# Mutating a minibinder against a Chromobacterium head-tail adaptor protein

The target is a head-tail adaptor protein from Chromobacterium.

Target sequence: MRAGLLRHRGEIIGVGRAWFGLMEKAASADNAIAGLRVASFVELRARADTPLSPMSHVRIGARLFVVMFSRATPGGQAAAVVELAGQPARYLPREGQPVPTRCHVQRDAVLVGENNSRVVYRARLEVPLIECPRPQPGDKIEVGGVVYTVSALAHDGDDGIVRAVWGDARKAIDED

Starting minibinder: MSKPEVKFQFRMQPIYIKAMLKKIKESDDDDDDDDDKEEDIEFLKEMLQHMLKLFIKFLQEEMNQ

Predicted complex (target, then binder):
Amino acid sequence: MRAGLLRHRGEIIGVGRAWFGLMEKAASADNAIAGLRVASFVELRARADTPLSPMSHVRIGARLFVVMFSRATPGGQAAAVVELAGQPARYLPREGQPVPTRCHVQRDAVLVGENNSRVVYRARLEVPLIECPRPQPGDKIEVGGVVYTVSALAHDGDDGIVRAVWGDARKAIDED
Amino acid sequence: MSKPEVKFQFRMQPIYIKAMLKKIKESDDDDDDDDDKEEDIEFLKEMLQHMLKLFIKFLQEEMNQ
Repeated sequence: MRAGLLRHRGEIIGVGRAWFGLMEKAASADNAIAGLRVASFVELRARADTPLSPMSHVRIGARLFVVMFSRATPGGQAAAVVELAGQPARYLPREGQPVPTRCHVQRDAVLVGENNSRVVYRARLEVPLIECPRPQPGDKIEVGGVVYTVSALAHDGDDGIVRAVWGDARKAIDED
Repeated sequence: MSKPEVKFQFRMQPIYIKAMLKKIKESDDDDDDDDDKEEDIEFLKEMLQHMLKLFIKFLQEEMNQ
């Protein structure tokens, strides 16, 4: 029985609920960030019988983690995780209800026009597929007070966990 | 595990490993938690072994297609 180290109630998505520990292995300043994906050096601890496997998604409150690797420990198991962070967002499909999600925005991405003759300002948007249906061109994503229209799928932008798309924001600069 | 999910692993594991190696090298100057360093090194070794197994499995699946 391990009450003190496993004080966070979470959900292994598609599997069930369990108790987890969040153990900081390093200061947050050492985090490695790849857009939505954060290698935060948070070690996820669980009971030995908790059904964690590589690619399990674990939600603890608003935080979302993907298990990279787990191993047995004397007190249970420990997992290295990637956090899917980003900002609160809403996916606005052309049909259906808005879907709450999270999104990473890389603004000021520049797309070179034909013959490199012009600069186009767009955003690269990343959403987690566990929370968000795959966005399609014509759908919208609201994040950071800006509504982006999905204009294209990003090249090499789907790793089964995170989907990247290009979004255009006609109102990004016009506040009111 | 699908090809896109293997792609996620291949993207993130090198980033994670590199950052952990930097942490381990920088902690050498602090001295007193050698057991914690050895746990970190062992965890890194197991992560590398997992990465290798995943890569071999991926190659085997590509050869069978």

All structures and changes in binding described here come from computation, not measurement.

## 1. Variant Y16H/D40E/F43L/M47Y

Y16H/D40E/F43L/M47Y is strongly disfavored by the calculation, and the starting sequence remains the working design. The variant has no reliable pose, so only the old contacts can guide us. On the binder's first helix, Tyr16 lies against target Ala39, Phe41 and Val81. On its second, Phe43 covers target Phe69, Arg71 and Ala80, Asp40 forms a salt bridge with target Lys25, and Met47 grazes the surface. Shrinking two aromatic side chains while enlarging two other residues may spoil the fit, but no single mutation can be blamed.

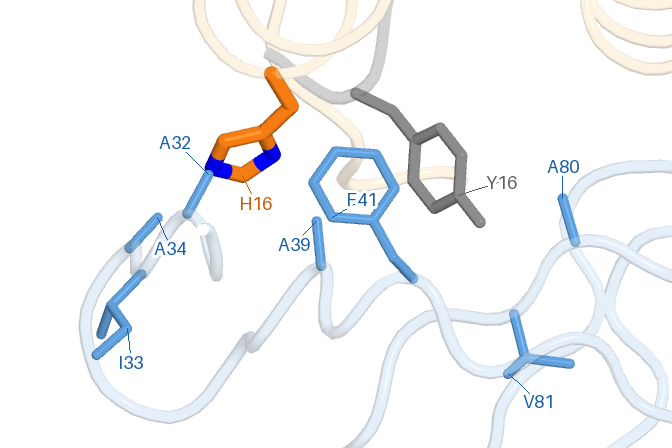
Y16H laid onto the earlier design's pose near target Ala39, Phe41 and Val81, with the old side chain in gray, the new one in orange and target residues in blue. Dashes in these pictures mark polar contacts in a single prediction; a bond that most other predictions lack is treated as absent in the text.

## 2. Variant F8V

F8V is predicted to be deleterious and is dropped. Binder Phe8, in the first helix, sits among target Met55, Val66, Met68, Val82 and Ile161, with Arg37 and Asp159 alongside. The valine variant cannot be placed with confidence. Valine is hydrophobic too, but probably too short to fill this largely nonpolar pocket.

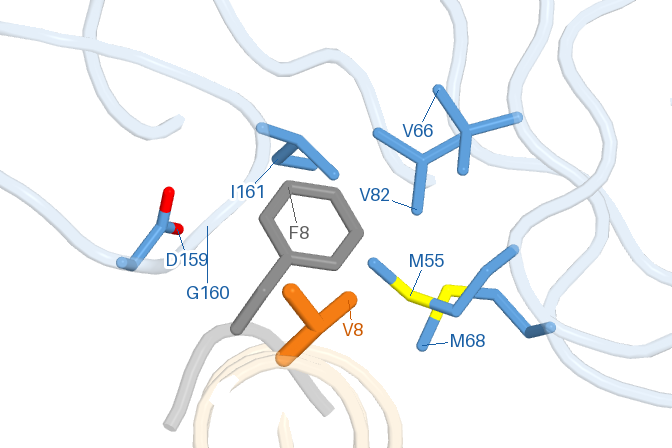
F8V with target Met55, Val66, Met68, Val82 and Ile161.

## 3. Variant E5D/F8H/K23R/E42I

The calculation strongly disfavors E5D/F8H/K23R/E42I, leaving the working design unchanged, and again the pose is uncertain. In the starting complex, binder Glu5 touches target Met55, binder Lys23 touches target Ala26, and binder Glu42 has no lasting contact. F8H is the natural suspect because it puts a smaller, polar ring into the nonpolar pocket, although the other mutations may contribute.

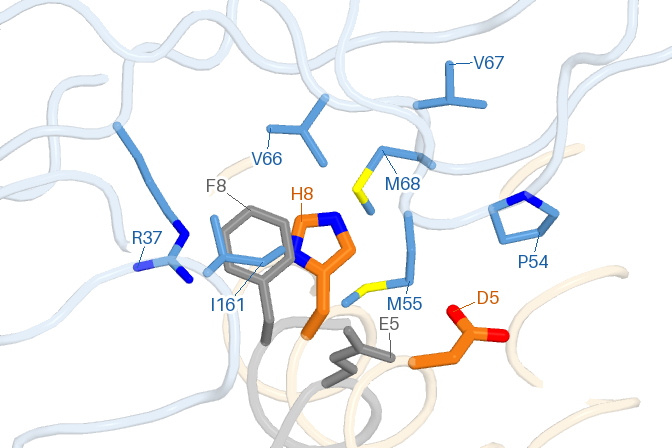
F8H and E5D near target Arg37, Met55, Val66, Met68 and Ile161.

## 4. Variant Q13T

Q13T is predicted to be beneficial and becomes the working design. Binder Gln13, in the first helix, rests against target Met68, whereas threonine only brushes it. Elsewhere, binder Tyr16 gains a hydrogen bond to the backbone of target Ser40, and binder Lys22 reaches target Ser28 as binder Lys23 leaves target Ala26. The shorter side chain may let the helix settle differently, but its own contact does not explain the gain.

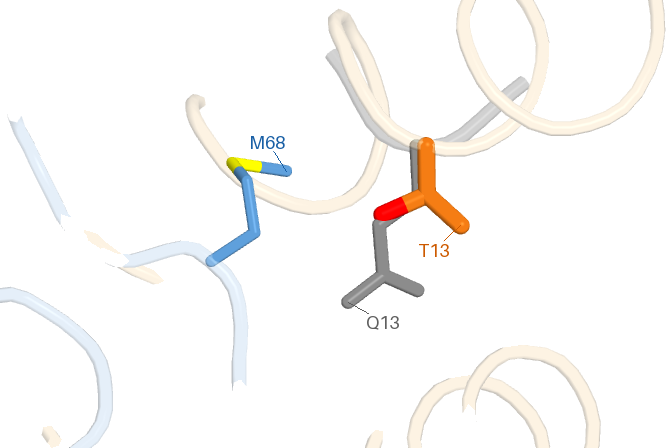
Q13T beside target Met68.

## 5. Variant Q9M

Q9M comes out neutral in the prediction and is not adopted here. Binder Gln9 lies against target Met55 and Met68 and hydrogen-bonds to the Met68 backbone. Methionine keeps the packing but cannot make that bond, and the Tyr16 bond to target Ser40 also disappears. A better nonpolar match to the target's methionines may offset those losses.

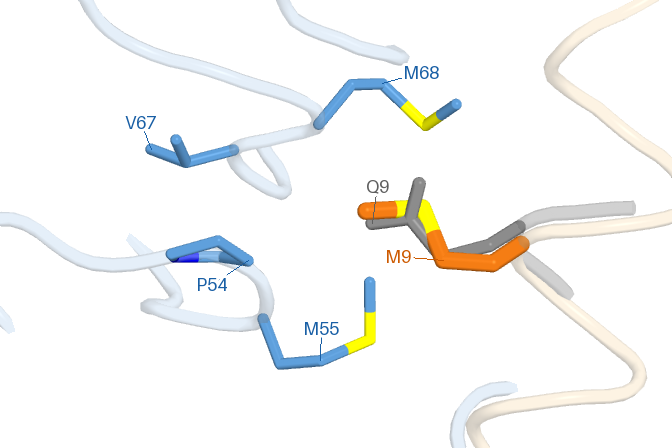
Q9M beside target Met55 and Met68.

## 6. Variant Y16L/E39L/F43Y/E46V

For Y16L/E39L/F43Y/E46V the calculation finds little change, so the working design stays. Binder Leu16 keeps only target Ala39, losing the tyrosine's wider packing and backbone hydrogen bonds. In the second helix, Leu39 gives up salt bridges to target Arg45 and Arg71, Tyr43 retains only target Ala80, and Val46 lies on target Phe69 and Arg71 as glutamate did. Binder Lys22 gains a salt bridge to target Asp30, but the contacts do not really explain why so much loss is tolerated.

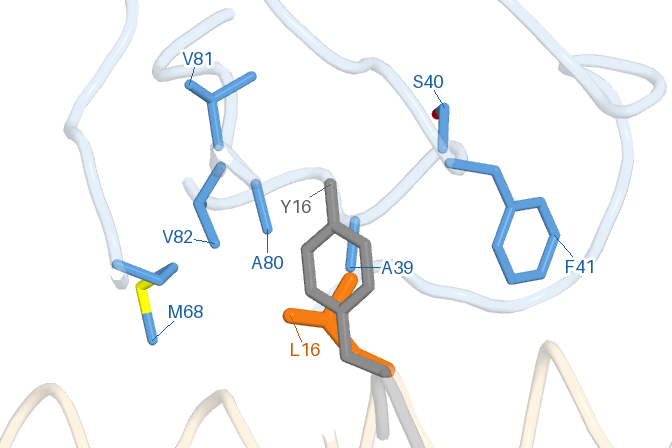
Y16L with target Ala39, Ser40, Phe41, Ala80 and Val81.

## 7. Variant F8Y

F8Y is predicted to be strongly deleterious and is discarded, with no trustworthy pose to inspect. The only addition is a hydroxyl on the ring that sits among target Met55, Val66, Val82 and Ile161. Presumably it either does not fit or is buried without a hydrogen-bond partner. Together with F8V, this suggests a pocket selective for both size and nonpolar character.

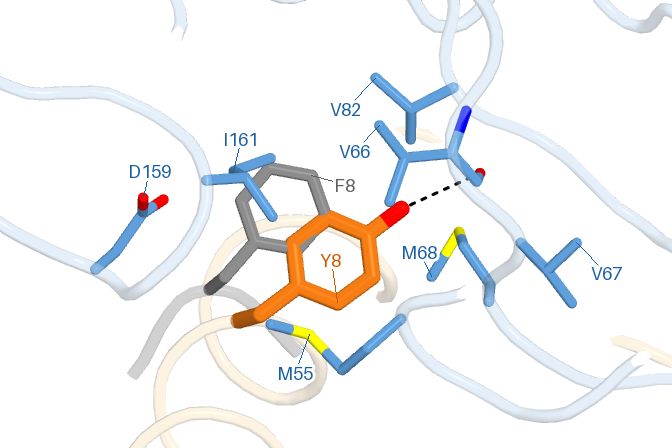
F8Y among target Met55, Val66, Met68, Val82 and Ile161.

## 8. Variant Q9M/I15R/D36Q/H50Y

The calculation favors Q9M/I15R/D36Q/H50Y, and all four mutations enter the working design. In the binder's first helix, Arg15 keeps isoleucine's contact with target Ala32 and extends to the loop residue Ala34, while Met9 again lies on target Met55 and Met68. In the second, Tyr50 packs against target Pro54 and Phe69 as histidine did, though without the hydrogen bond to the Met68 backbone. Position 36 stays off the interface before and after.

Since Q9M alone is neutral, arginine's longer reach and tyrosine's larger nonpolar face are plausible sources of the gain, but neither is tested alone.

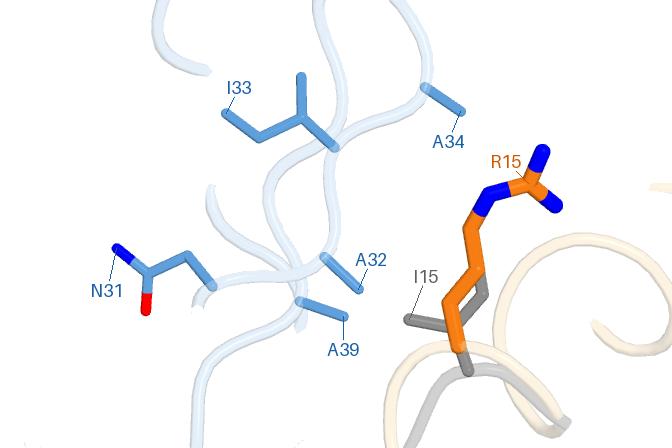
I15R near target Asn31, Ala32, Ile33 and Ala34.

## 9. Variant P4K/F43M

P4K/F43M is favored by the calculation, and both mutations are carried forward. Near the start of the first helix, binder Pro4 touches target Asp159. Lysine keeps that contact and adds a salt bridge to Asp158 in the same acidic loop. Binder Met43 retains phenylalanine's contacts with target Phe69, Arg71 and Ala80 and also reaches Ala78 and Ala79. A flexible chain may follow this alanine-rich strand better than a rigid ring, though the two mutations' contributions are not separated.

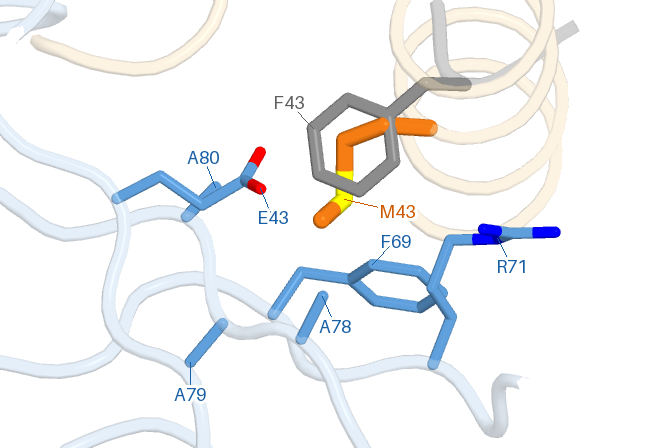
F43M with target Phe69, Arg71, Ala78, Ala79 and Ala80.

## 10. Variant M12G/Y16F

M12G/Y16F is strongly disfavored by the calculation, lacks a dependable pose and is rejected. In the working design, binder Met12 packs against target Ala34, Arg37, Met68 and Val82, and binder Tyr16 against target Ala39, Ser40, Met68 and Ala80. Glycine removes a whole hydrophobic side chain and tends to destabilize helices, whereas phenylalanine removes only a hydroxyl. With Leu16 tolerated in variant 6, M12G is the likelier cause, though that remains an inference.

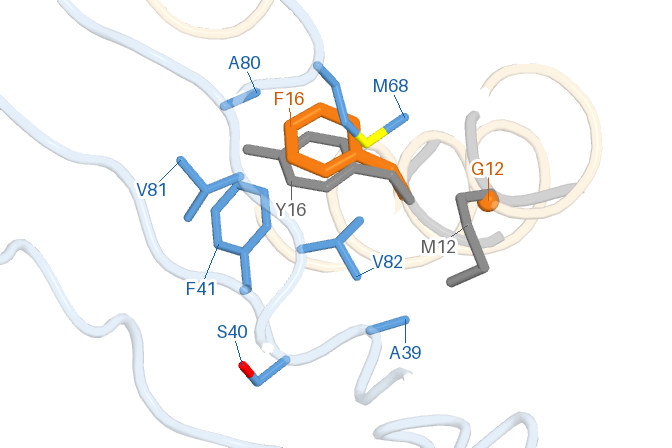
Y16F and M12G near target Ala39, Ser40, Met68, Ala80 and Val82.

## 11. Variant A19V

The predicted effect of A19V is neutral, and the alanine stays. Binder Ala19, in the first helix, only skims target Ser28, Ala32 and Ser40. Valine makes fuller contact, with target Ala29, Ala32 and Phe41, while binder Met47 loses target Ala80. There seems to be room here, but filling it brings no net benefit.

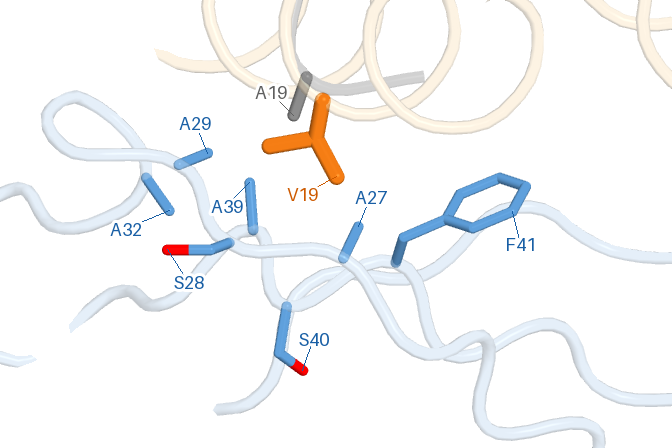
A19V near target Ser28, Ala29, Ala32, Ser40 and Phe41.

## 12. Variant R15K/E46D/Y50S/E62K

R15K/E46D/Y50S/E62K is predicted to be strongly deleterious and is not kept. By now binder Arg15 hydrogen-bonds to the backbone of target Asn31 and Ile33, and lysine, lacking the branched guanidinium group, only rests on Ile33. Binder Asp46 preserves the salt bridge to target Arg71 but no longer reaches Phe69. Binder Ser50 loses target Pro54, and position 62 has no steady contact either way.

The pose also shifts, breaking the bridge from binder Lys4 to target Asp158. Shortening several interface side chains together probably costs too much, even where charge is conserved.

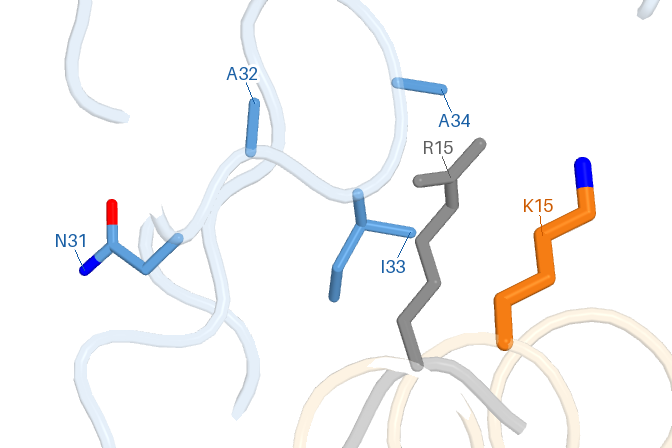
R15K beside target Asn31, Ala32, Ile33 and Ala34.

## 13. Variant K4L/E5Y/F8H/K23E

The calculation strongly disfavors K4L/E5Y/F8H/K23E, so the working design stands. Binder His8 hydrogen-bonds to target Arg37 and still touches Ile161, but loses phenylalanine's packing with Met55, Val66 and Val82. Binder Leu4 gives up the salt bridge to target Asp158, and binder Tyr5 keeps target Met55 while trading Gly160 for Pro54. Binder Glu23 removes a like-charge pairing with target Lys25, evidently without rescuing the variant. The underfilled pocket fits the other results at position 8, although F8H is not isolated.

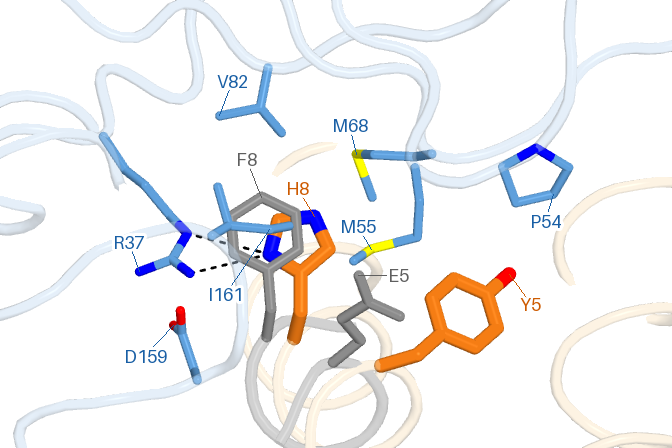
F8H and E5Y with target Arg37, Pro54, Met55, Val82 and Ile161.

## 14. Variant K4N

K4N is predicted to be neutral, and lysine is retained. Binder Asn4 still touches target Asp159 but loses the salt bridge to Asp158. That bridge therefore seems dispensable, perhaps because exposed charges are well satisfied by water. The gain in variant 9 may owe more to Met43 or to replacing the proline.

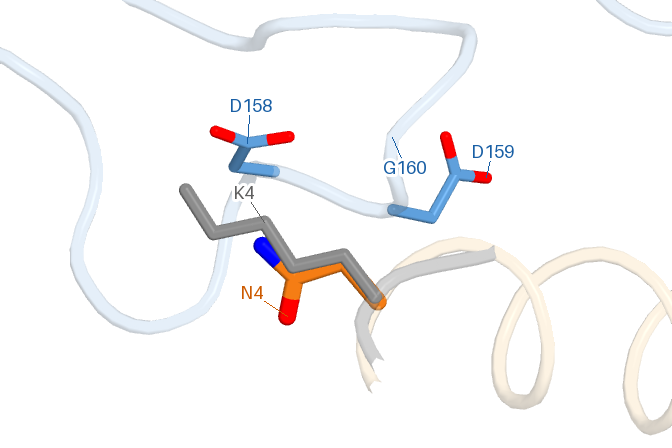
K4N near target Asp158, Asp159 and Gly160.

## 15. Variant E38Q/M63R

E38Q/M63R makes no appreciable difference to the prediction and is left out. Both positions are in the binder's second helix, and neither has a lasting target contact before or after mutation, which fits the result.

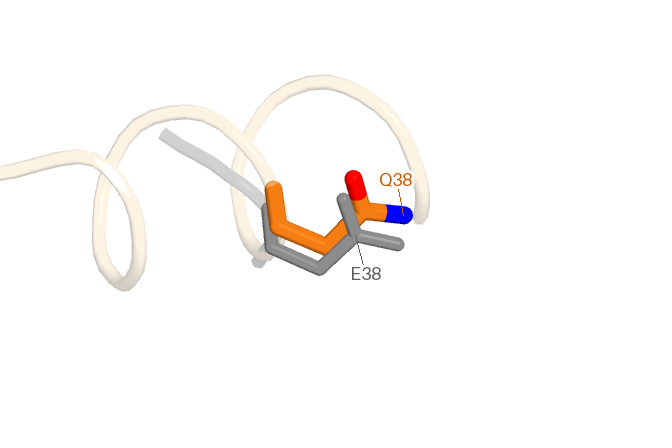
E38Q, with no target residue close enough to be drawn.

## The best design and what the target wants

The best design is variant 9, which carries P4K/Q9M/Q13T/I15R/D36Q/F43M/H50Y. The calculation strongly favors it over the start and models its interface with confidence.

Final sequence: MSKKEVKFMFRMTPRYIKAMLKKIKESDDDDDDDDQKEEDIEMLKEMLQYMLKLFIKFLQEEMNQ

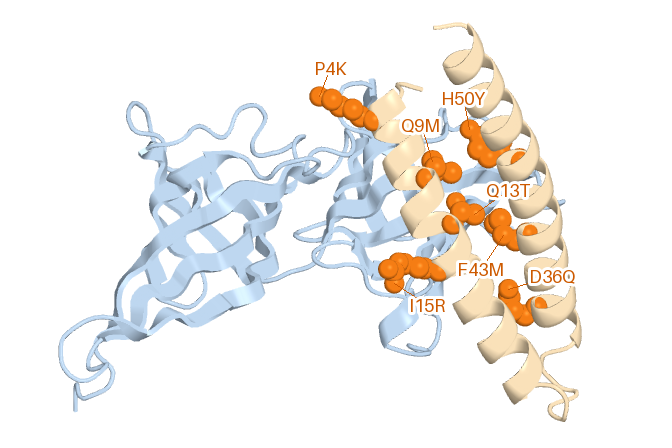
The whole final complex, with the target in pale blue, the binder in pale orange and side chains that differ from the start as orange spheres.

Above all, the predictions favor phenylalanine at binder position 8, in the pocket formed by target Met55, Val66, Val82 and Ile161. Next to it, binder Met12 appears to supply important nonpolar bulk against target Met68 and Val82. Threonine is preferred to glutamine at binder position 13, and position 9 accepts either glutamine or methionine.

The favored combinations also place a long hydrogen-bond donor, Arg15, by the backbone of target Asn31 and Ile33. On the second helix, they cover the area around target Phe69 with flexible Met43 and aromatic Tyr50, while binder Glu46 reaches both that ring and target Arg71. These preferences are less certain, since they come from grouped mutations.

The predictions argue against a smaller or more polar residue at binder position 8, probably against glycine at 12, and against shortening 15, 46 and 50 together. Extra bulk at 19, a salt bridge from position 4 and changes at the noncontacting positions 38 and 63 show little predicted benefit.